# Side-chain choices for an antibody Fv against an ArsR/SmtB transcription factor

The target was a transcription factor of the ArsR/SmtB family from Halobacteria, and the binder was an antibody Fv made of VH and VL.

Target sequence: MAQTHPPQRPDKTRAGPEETIQATELVALLDDEHAREIITAISEEAKAAREIVTECNSSRPTVYRRLNRLQEAGLVTTAMRYDSDGHHCKTFRLRYDSASIRLGADGLCCTVEASDS

Starting Fv: VH: DVQLQESGPSLVKPSQTLSLTCSVTGDSIADKWWSWIRKFPGNRLEYMGYVYDPRNTFYNPSLKSRISITRDTSKNQYYLDLNSVTTEDTATYYCANDDLDYWGQGTLVTVSA VL: DIVLTQSPATLSVTPGNSVSLSCRASQSISDDLHWYQQKSHESPRLLIKYISERVSGIPSRFSGSGSGTDFTLSINSVETEDFGMYFCQQDYRKLQTFGGGTKLEIK

In silico complex, binder last:
Amino acid sequence: MAQTHPPQRPDKTRAGPEETIQATELVALLDDEHAREIITAISEEAKAAREIVTECNSSRPTVYRRLNRLQEAGLVTTAMRYDSDGHHCKTFRLRYDSASIRLGADGLCCTVEASDS
Amino acid sequence: DVQLQESGPSLVKPSQTLSLTCSVTGDSIADKWWSWIRKFPGNRLEYMGYVYDPRNTFYNPSLKSRISITRDTSKNQYYLDLNSVTTEDTATYYCANDDLDYWGQGTLVTVSA
Amino acid sequence: DIVLTQSPATLSVTPGNSVSLSCRASQSISDDLHWYQQKSHESPRLLIKYISERVSGIPSRFSGSGSGTDFTLSINSVETEDFGMYFCQQDYRKLQTFGGGTKLEIK
């Protein structure tokens, strides 16, 4: 049910950069089995797409499509990695450590918390 | 502008190994995934598997004990080996890229005594 | 294995009429559903990817719709060059699968 509310004040007790994402958008992204597989695969370290494909039970095009969705939503970012052989490849990492959804008088509010580095 | 072409025998005897080559032009096969698909009489399509490199392959579980997909980047070719064939393996065999939007012409392989 | 069931098995149509081809998945496959055309003595041709994204060069009379488990390929004003086999395919899993096909033939 769509409901008009006053703008919700930011929670000033949160640490690090404060960003908002639509709660329904985040839930839809995380409802995707392969999006969750990707998040798990890169949760502890950045990985190249070929490494992520190996850990997911999906086709390469499907993994890339989910990676693009996660990147467009701002949940994943990229960097270049050089192998010892001089080759380089794009790697993917989570931009945020956590997401919080709050239920309140103003409806659903979703915030994400960035990694410290 | 990628082009794929299957080659190999059109007739294989039961119990032998079916061996096919896919020659790729217009792109390097390195750092990409490459597939084999077959179409049985009666229009049933079956995905057989893919190769990226020797450590990164996938095989249809129904074929896993009999199938091998390999590559040779110096020749820009990849290969299908299917062991211990029976008449049930009679089909048109296609090579294709991983998006399945570029396909070879297909080669009919008949398994018959 | 994810089973894709296509119906009808054969569809007879007079050129100029419109048709719809059905594909049902045995489980949700999100939007990872694609449509191919295969004419006699030709390789499969990708028409539509991800339910509704028409591949470059495919006529606008082809369109796709659906979600989750139920998918439809629509052909508005069928032309004589459209007759042949149509397959749906999923790549939601590494074990990709195809539907059994619908033969579109002249009435």
């Amino acid at each position: 049910m769509a409901q008009t509310h006053p703008p919700q004040r930011p929670d000033k007790t949160r640490a690090g950069p404060e960003e908002t994402i639509q709660a329904t958008e985040l839930v839809a992204l995380l409802d995707d089995e392969h999006a969750r597989e990707i998040i798990t695969a890169i949760s502890e370290e950045a990985k190249a797409a070929r490494e992520i494909v190996t850990e997911c039970n999906s086709s390469r095009p499907t993994v890339y499509r989910r990676l693009n969705r996660l990147q467009e939503a701002g949940l994943v970012t990229t960097a270049m990695r050089y192998d010892s052989d001089g080759h380089h490849c794009k790697t993917f990492r989570l931009r945020y450590d956590s997401a919080s959804i709050r239920l309140g008088a103003d409806g659903l509010c979703c915030t994400v918390e960035a990694s410290d580095s | 502008d990628v082009q794929l072409q299957e080659s190999g025998p059109s007739l294989v005897k039961p119990s032998q190994t079916l061996s096919l080559t896919c020659s790729v032009t217009g792109d390097s096969i390195a750092d990409k995934w490459w597939s084999w698909i077959r179409k049985f009489p009666g229009n049933r399509l079956e995905y057989m598997g893919y190769v990226y490199d020797p450590r990164n392959t996938f095989y249809n579980p129904s074929l896993k004990s009999r199938i091998s997909i390999t590559r040779d980047t110096s020749k820009n070719q990849y290969y299908l080996d299917l062991n211990s064939v029976t008449t049930e393996d009679t089909a048109t065999y296609y090579c294709a890229n991983d998006d399945l939007d570029y396909w070879g012409q297909g080669t009919l392989v008949t398994v018959s005594a | 294995d994810i089973v894709l069931t296509q119906s009808p098995a054969t569809l007879s149509v007079t050129p100029g009429n419109s048709v719809s081809l059905s594909c049902r998945a045995s489980q949700s496959i999100s939007d990872d559903l694609h449509w191919y055309q295969q004419k006699s003595h030709e390789s499969p041709r990708l028409l539509i990817k991800y339910i509704s994204e028409r591949v470059s060069g495919i006529p606008s009379r082809f369109s796709g719709s659906g979600s989750g488990t139920d998918f439809t390929l629509s052909i508005n004003s069928v032309e004589t060059e459209d007759f042949g086999m149509y397959f749906c395919q999923q790549d939601y899993r590494k074990l990709q699968t195809f539907g059994g096909g619908t033969k579109l033939e002249i009435k």

Numbering runs sequentially along each chain, not by an antibody scheme. Binder residues are marked VH or VL, and unmarked residues belong to the target.

The site included a loop from Cys56 to Ser59 and helices bearing Glu33, His34, Thr62 and a series of arginines: Arg50, Arg60, Arg65, Arg66 and Arg69. Every structure, gain, loss and neutral effect described here was computed rather than measured. Each variant was compared with its parent sequence, the best design up to that point.

## The VL face, from Glu33 to Arg65

The first variant changed VL tyrosine 50 to phenylalanine and VL tyrosine 92 to phenylalanine. VL Tyr50, in CDR-L2, had rested against Arg65. VL Tyr92, in CDR-L3, had lain against His34 and hydrogen-bonded to Glu33, with backbone bonds to His34 and Ser58. The pair scored below the parent sequence. VL Phe50 added contact with Pro61 and VL Asp32 gained a bond to Thr62, but VL Phe92 lost the bonds to Glu33 and Ser58. Its missing hydroxyl was a plausible cost, although neither substitution was tested alone.

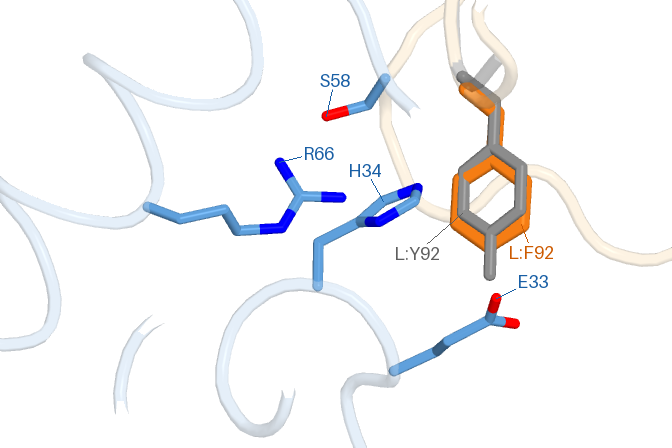
VL tyrosine 92 to phenylalanine, with the old side chain gray, the new one orange, and target residues Glu33, His34, Ser58 and Arg66 blue. These views use one predicted model apiece and draw its polar contacts as dashes; the text counts only contacts that most of the models share.

VL glutamine 96 to arginine altered a CDR-L3 residue that had only grazed Ser59. The calculation favored it, and it was carried forward. VL Arg96 made just glancing contact with Ser59 and Pro61, too little to explain the gain.

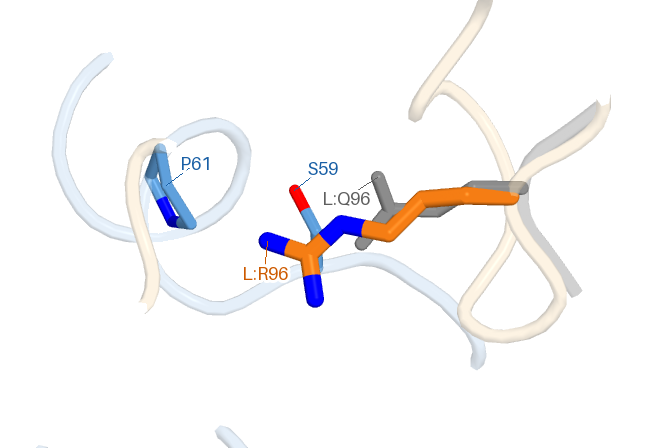
VL glutamine 96 to arginine, near Ser59 and Pro61.

The next variant combined VL tyrosine 50 to tryptophan, beside Arg65, with VL aspartate 91 to tyrosine. The CDR-L3 aspartate had hydrogen-bonded to Ser59 and Thr62 through both side chain and backbone. The result was about level with the parent sequence, which was retained. Both new rings reached Pro61 and the backbone bonds of VL residue 91 survived, but its side-chain bonds disappeared, as did neighboring contacts with Asn57 and Ser58. Added packing may have offset those losses.

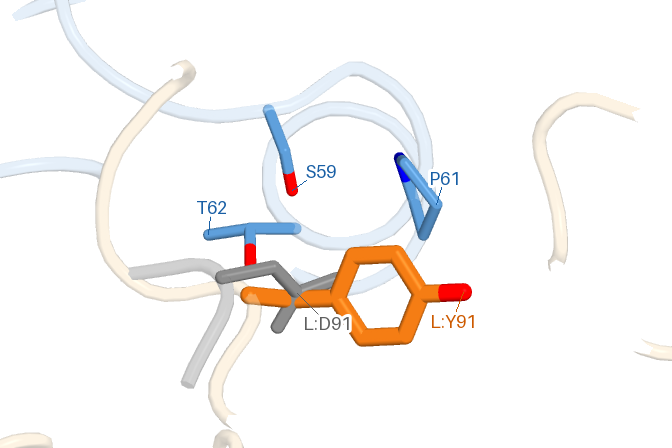
VL aspartate 91 to tyrosine, with Ser59, Pro61 and Thr62.

VL lysine 94 to tyrosine replaced a CDR-L3 side chain that had run along Asn57 and Ser58 and hydrogen-bonded to the backbone of Val53, Thr54 and Cys56. This was predicted to destabilize the complex greatly. No reliable binding arrangement emerged, so the cause remained uncertain. A broad, rigid ring may have fitted poorly where the slender lysine met the end of a helix.

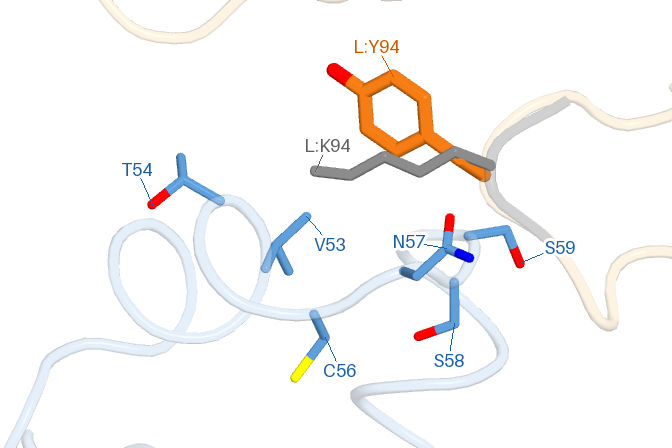
VL lysine 94 to tyrosine, beside Val53, Thr54 and the Cys56 to Ser59 loop.

In CDR-L2, VL glutamate 53 to aspartate shortened an acid that had formed a salt bridge with Arg65. Predicted affinity was essentially unchanged, and the glutamate stayed. The aspartate held no lasting contact with the target, and CDR-L3 lost some contacts with Asn57, Ser58 and Thr62. The bridge appeared dispensable, perhaps because VL Asp31 also paired with Arg65.

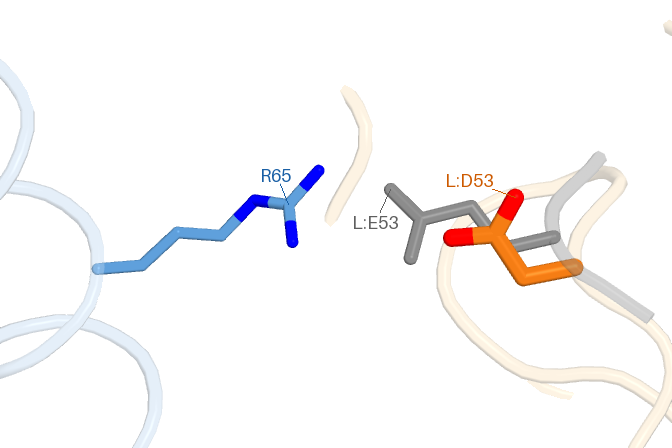
VL glutamate 53 to aspartate, shown with Arg65.

## The acids facing Ser59 and the arginine-rich helix

VH aspartate 99 to tryptophan put a large aromatic group in place of a CDR-H3 acid that had been salt-bridged to Arg60. The variant scored far below the parent sequence and could not be placed on the target with confidence. Lost charge pairing and added bulk could both have contributed.

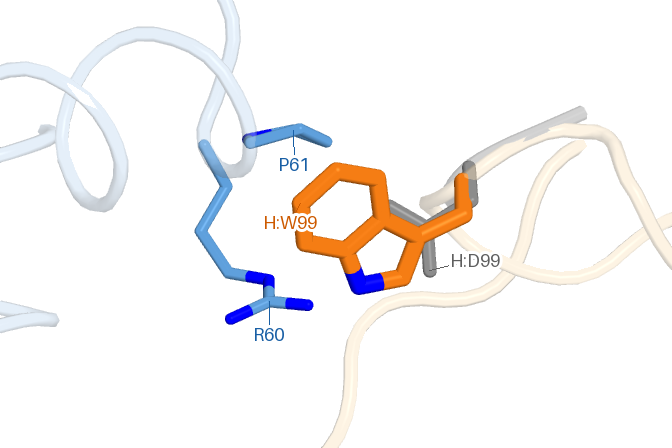
VH aspartate 99 to tryptophan, with Arg60 and Pro61.

VL aspartate 31 to glutamate lengthened a CDR-L1 acid that had paired with Arg65 and Arg69. This substitution was expected to enhance affinity and entered the parent sequence. The glutamate kept both salt bridges and also lay against Arg65. Its extra methylene probably allowed closer packing without giving up the complementary charge.

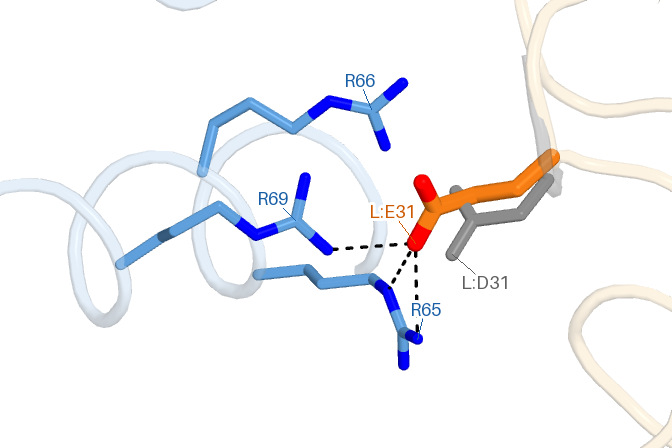
VL aspartate 31 to glutamate, among Arg65, Arg66 and Arg69.

VL aspartate 91 to asparagine removed the charge from a residue with side-chain bonds to Ser59 and Thr62 and backbone bonds to those residues and Ser58. The calculation showed no clear preference, so the parent sequence stood. The asparagine kept backbone bonds to Ser59 and Thr62 and a side-chain bond to Thr62 alone. A negative charge therefore seemed unnecessary opposite these uncharged partners.

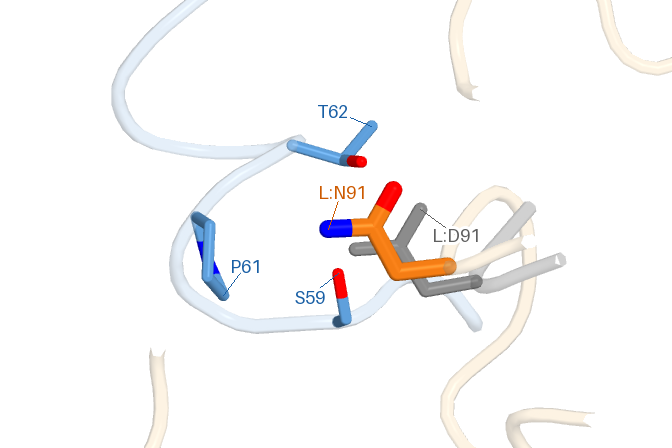
VL aspartate 91 to asparagine, near Ser59, Pro61 and Thr62.

With VH aspartate 99 to tyrosine, a phenol ring replaced the acid paired with Arg60. The variant was disfavored by the calculation. The ring settled against Arg60 and Pro61, and VL Asp91 gained a main-chain bond with Ser59, but these contacts apparently did not repay the lost salt bridge.

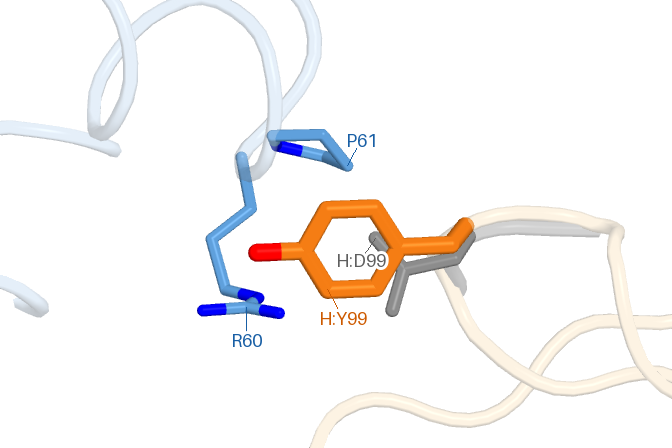
VH aspartate 99 to tyrosine, beside Arg60 and Pro61.

Another variant joined VH aspartate 99 to asparagine, at the same salt bridge, with VL arginine 96 to glycine, which deleted a side chain lightly touching Ser59 and Pro61. A large reduction in affinity was predicted. VH Asn99 offered Arg60 only a hydrogen bond, VL Gly96 had no persistent target contact, and VL Asp91 lost its side-chain bonds to Ser59 and Thr62. Weaker electrostatic attraction and a more flexible CDR-L3 were both plausible causes, and they could not be separated.

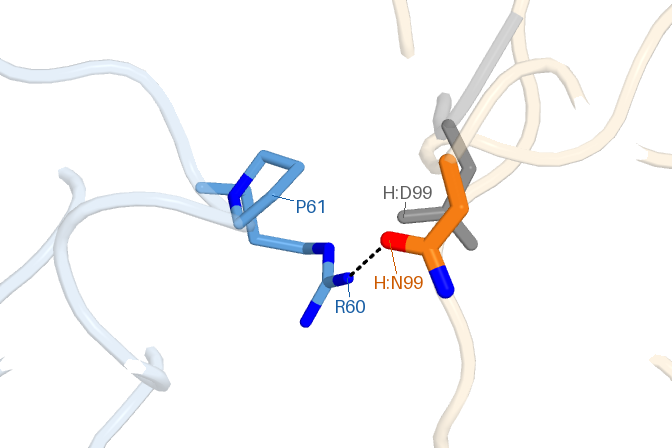
VH aspartate 99 to asparagine, shown with Arg60 and Pro61.

VH aspartate 98 to isoleucine changed the adjacent CDR-H3 acid, which had both leaned on Arg60 and formed a salt bridge with it. The calculation strongly disfavored this variant and gave no dependable bound structure. A branched hydrocarbon was probably a poor partner for the charged guanidinium group.

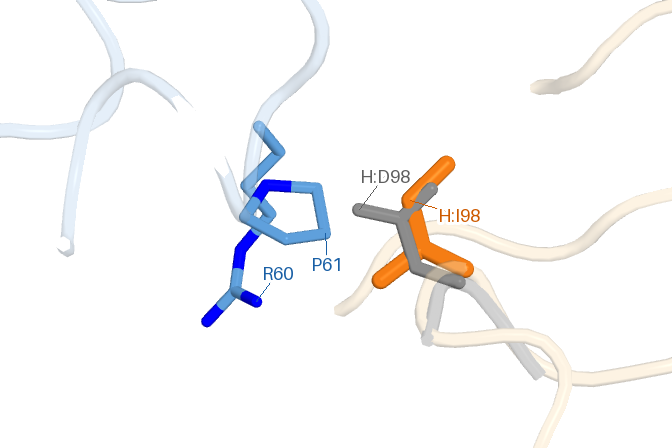
VH aspartate 98 to isoleucine, near Arg60 and Pro61.

## CDR-L3 and the VH contacts with Arg50 and Arg60

VH tyrosine 52 to phenylalanine was paired with VL tyrosine 92 to leucine. The former tyrosine, in CDR-H2, had rested on Arg50, while the latter had engaged Glu33, His34 and Ser58. Together the substitutions were predicted to destabilize the complex. VH Phe52 still met Arg50. VL Leu92 stayed against His34 but lost the Glu33 bond, and its backbone bonds moved to Ser59 and Thr62, which the VL Asp91 side chain released. This rearrangement suggested a cost in CDR-L3, without excluding one in VH.

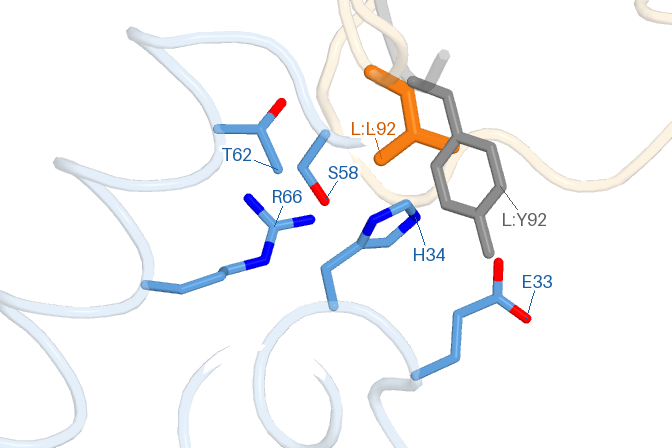
VL tyrosine 92 to leucine, with Glu33, His34, Ser58 and Thr62.

VL lysine 94 to threonine shortened the residue that lay along Asn57 and Ser58 and bonded to the backbone of Thr54 and Cys56. It scored about the same as the parent sequence and was not adopted. The threonine hydrogen-bonded to Asn57 and the Ser58 backbone, suggesting that a small polar residue could replace the lysine by finding other partners on the loop.

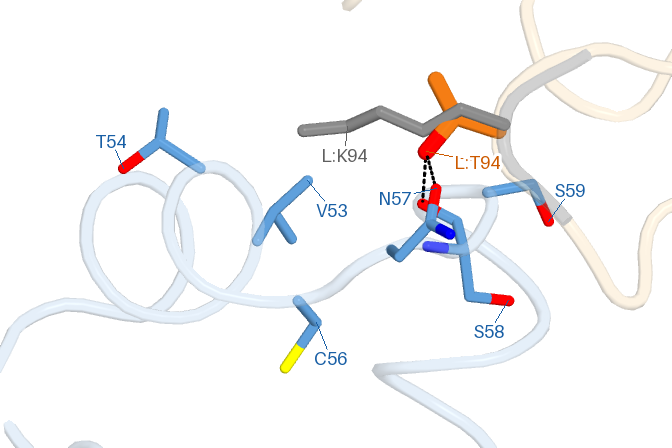
VL lysine 94 to threonine, alongside Thr54, Cys56, Asn57 and Ser58.

VL aspartate 91 to asparagine then returned in combination with VL arginine 93 to tyrosine. The aspartate had bonded to Ser58, Ser59 and Thr62, and the arginine had formed a salt bridge with Glu33. Predicted to stabilize the complex, this pair became part of the parent sequence. VL Tyr93 hydrogen-bonded to Glu33 and lay against Glu33 and His34, while VL Asn91 bonded to Ser59 and Thr62. Nearby, VL Asp32 gained a bond to Thr62, VL Tyr92 gave up its Glu33 bond, and VL Glu31 lost its packing against Arg65. Because the asparagine alone had been neutral in the same background, the tyrosine's added packing was the likelier source of the gain, though the two may have cooperated.

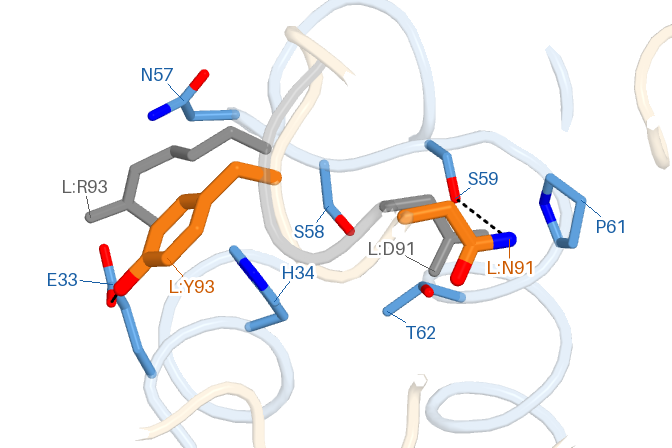
VL aspartate 91 to asparagine and VL arginine 93 to tyrosine, with Glu33, His34, Ser59 and Thr62.

VH aspartate 98 to tyrosine introduced a ring where the acid had lain against Arg60 and paired with its charge. Affinity was expected to fall sharply, and the binding geometry was left unresolved. Together with the isoleucine result, this suggested a need for negative charge, small size or both.

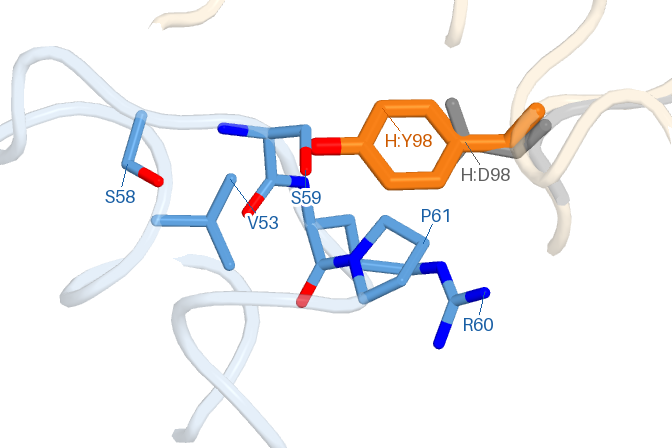
VH aspartate 98 to tyrosine, superimposed on the earlier design's pose, with Val53, Ser59, Arg60 and Pro61.

Two acids were introduced through VH tyrosine 52 to aspartate and VL lysine 94 to aspartate. The tyrosine had packed against and hydrogen-bonded to Arg50, and the lysine had engaged Cys56, Asn57 and Ser58. This variant scored far below the parent sequence. VH Asp52 formed a salt bridge with Arg50, but VH Trp33 lost contact with that arginine, and VL Asp94 merely brushed Ser58 and Ser59. Other contacts were both gained and lost. A carboxylate cannot donate hydrogen bonds to backbone carbonyls, which may have mattered at the loop, but either substitution could have driven the decline.

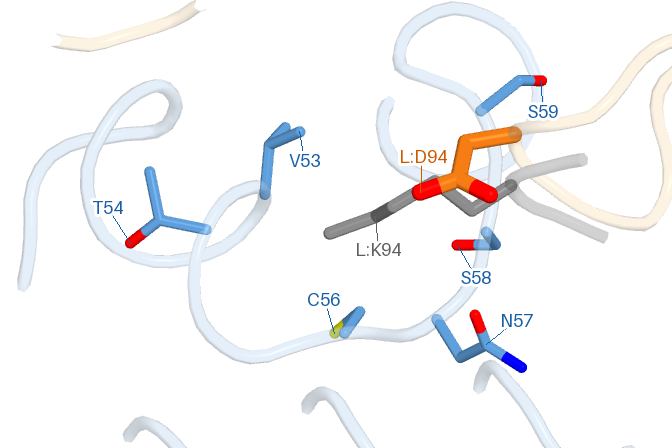
VL lysine 94 to aspartate, near Val53, Thr54 and the Cys56 to Ser59 loop.

## The CDR-H2 rim and the contacts with Arg66 and Glu33

VH threonine 57 to isoleucine affected a CDR-H2 position with no sustained target contact. The calculation was indifferent, and the threonine was kept. The isoleucine also stayed clear of the target, which probably explained the lack of effect.

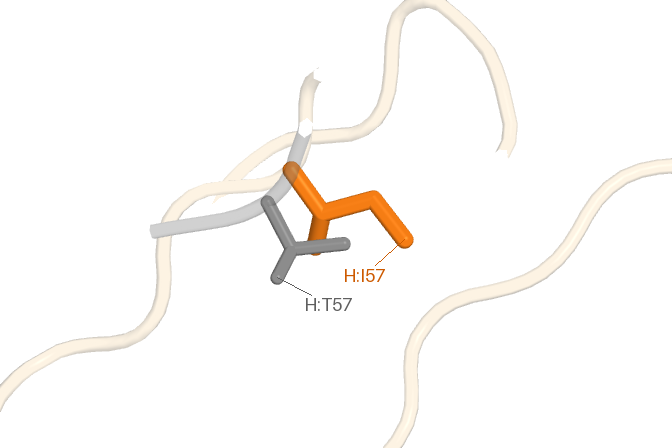
VH threonine 57 to isoleucine, with no target residue near enough to draw.

VL aspartate 32 to glutamate was combined with VL tyrosine 93 to lysine. The CDR-L1 aspartate had contacted Thr62 and formed a salt bridge with Arg66, while the tyrosine had covered Glu33 and His34. The pair was expected to reduce affinity and was dropped. VL Glu32 kept its partners and added a bridge to Arg65, but VL Lys93 left Glu33 and His34 and only skimmed the target loop. Despite some new contacts elsewhere, VL Ser30 lost its bond to Arg66 and VL Asn91 loosened from Ser59. Losing the aromatic contact was a likely cause, though it was not isolated.

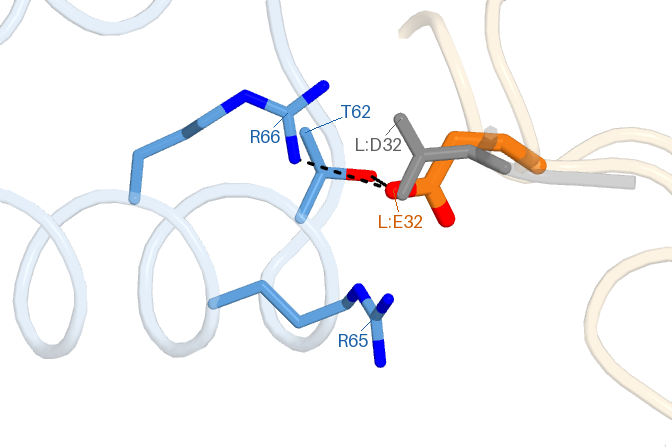
VL aspartate 32 to glutamate, with Thr62, Arg65 and Arg66.

## The interface as a whole

The best design carried four substitutions, all in VL: aspartate 31 to glutamate, aspartate 91 to asparagine, arginine 93 to tyrosine and glutamine 96 to arginine. It scored far above the starting Fv, and its interface was predicted with confidence.

Final Fv: VH: DVQLQESGPSLVKPSQTLSLTCSVTGDSIADKWWSWIRKFPGNRLEYMGYVYDPRNTFYNPSLKSRISITRDTSKNQYYLDLNSVTTEDTATYYCANDDLDYWGQGTLVTVSA VL: DIVLTQSPATLSVTPGNSVSLSCRASQSISEDLHWYQQKSHESPRLLIKYISERVSGIPSRFSGSGSGTDFTLSINSVETEDFGMYFCQQNYYKLRTFGGGTKLEIK

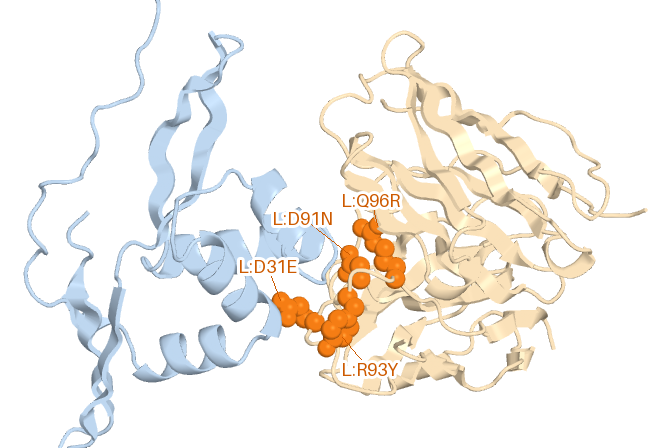
The final complex, with the target pale blue, the binder pale orange and the side chains that differ from the start as orange spheres.

The predictions favored acids placed directly opposite the helix running from Arg60 to Arg69. VH Asp98 and VH Asp99 held Arg60, and every variant that replaced either was disfavored. VL Glu31 and VL Asp32 served Arg65, Arg66 and Arg69 between them, with the longer acid preferred at VL position 31. Aromatic residues flanked this region: VL Tyr92 and VL Tyr93 at His34 and Glu33, and VH Tyr52 and the unvaried VH Trp33 at Arg50.

Along the target loop, the calculation appeared to value hydrogen bonding over charge, accepting aspartate or asparagine at VL position 91 and lysine or threonine at VL position 94. It preferred arginine to glutamine at VL position 96 for no evident structural reason, and tolerated the changes tried at VL position 53 and VH position 57. The predictions argued against uncharged replacements for the CDR-H3 acids and against a bulky ring at VL position 94. On the weaker evidence of paired substitutions, they also discouraged removing the CDR-L3 tyrosines or adding acids simply because the site was rich in arginine.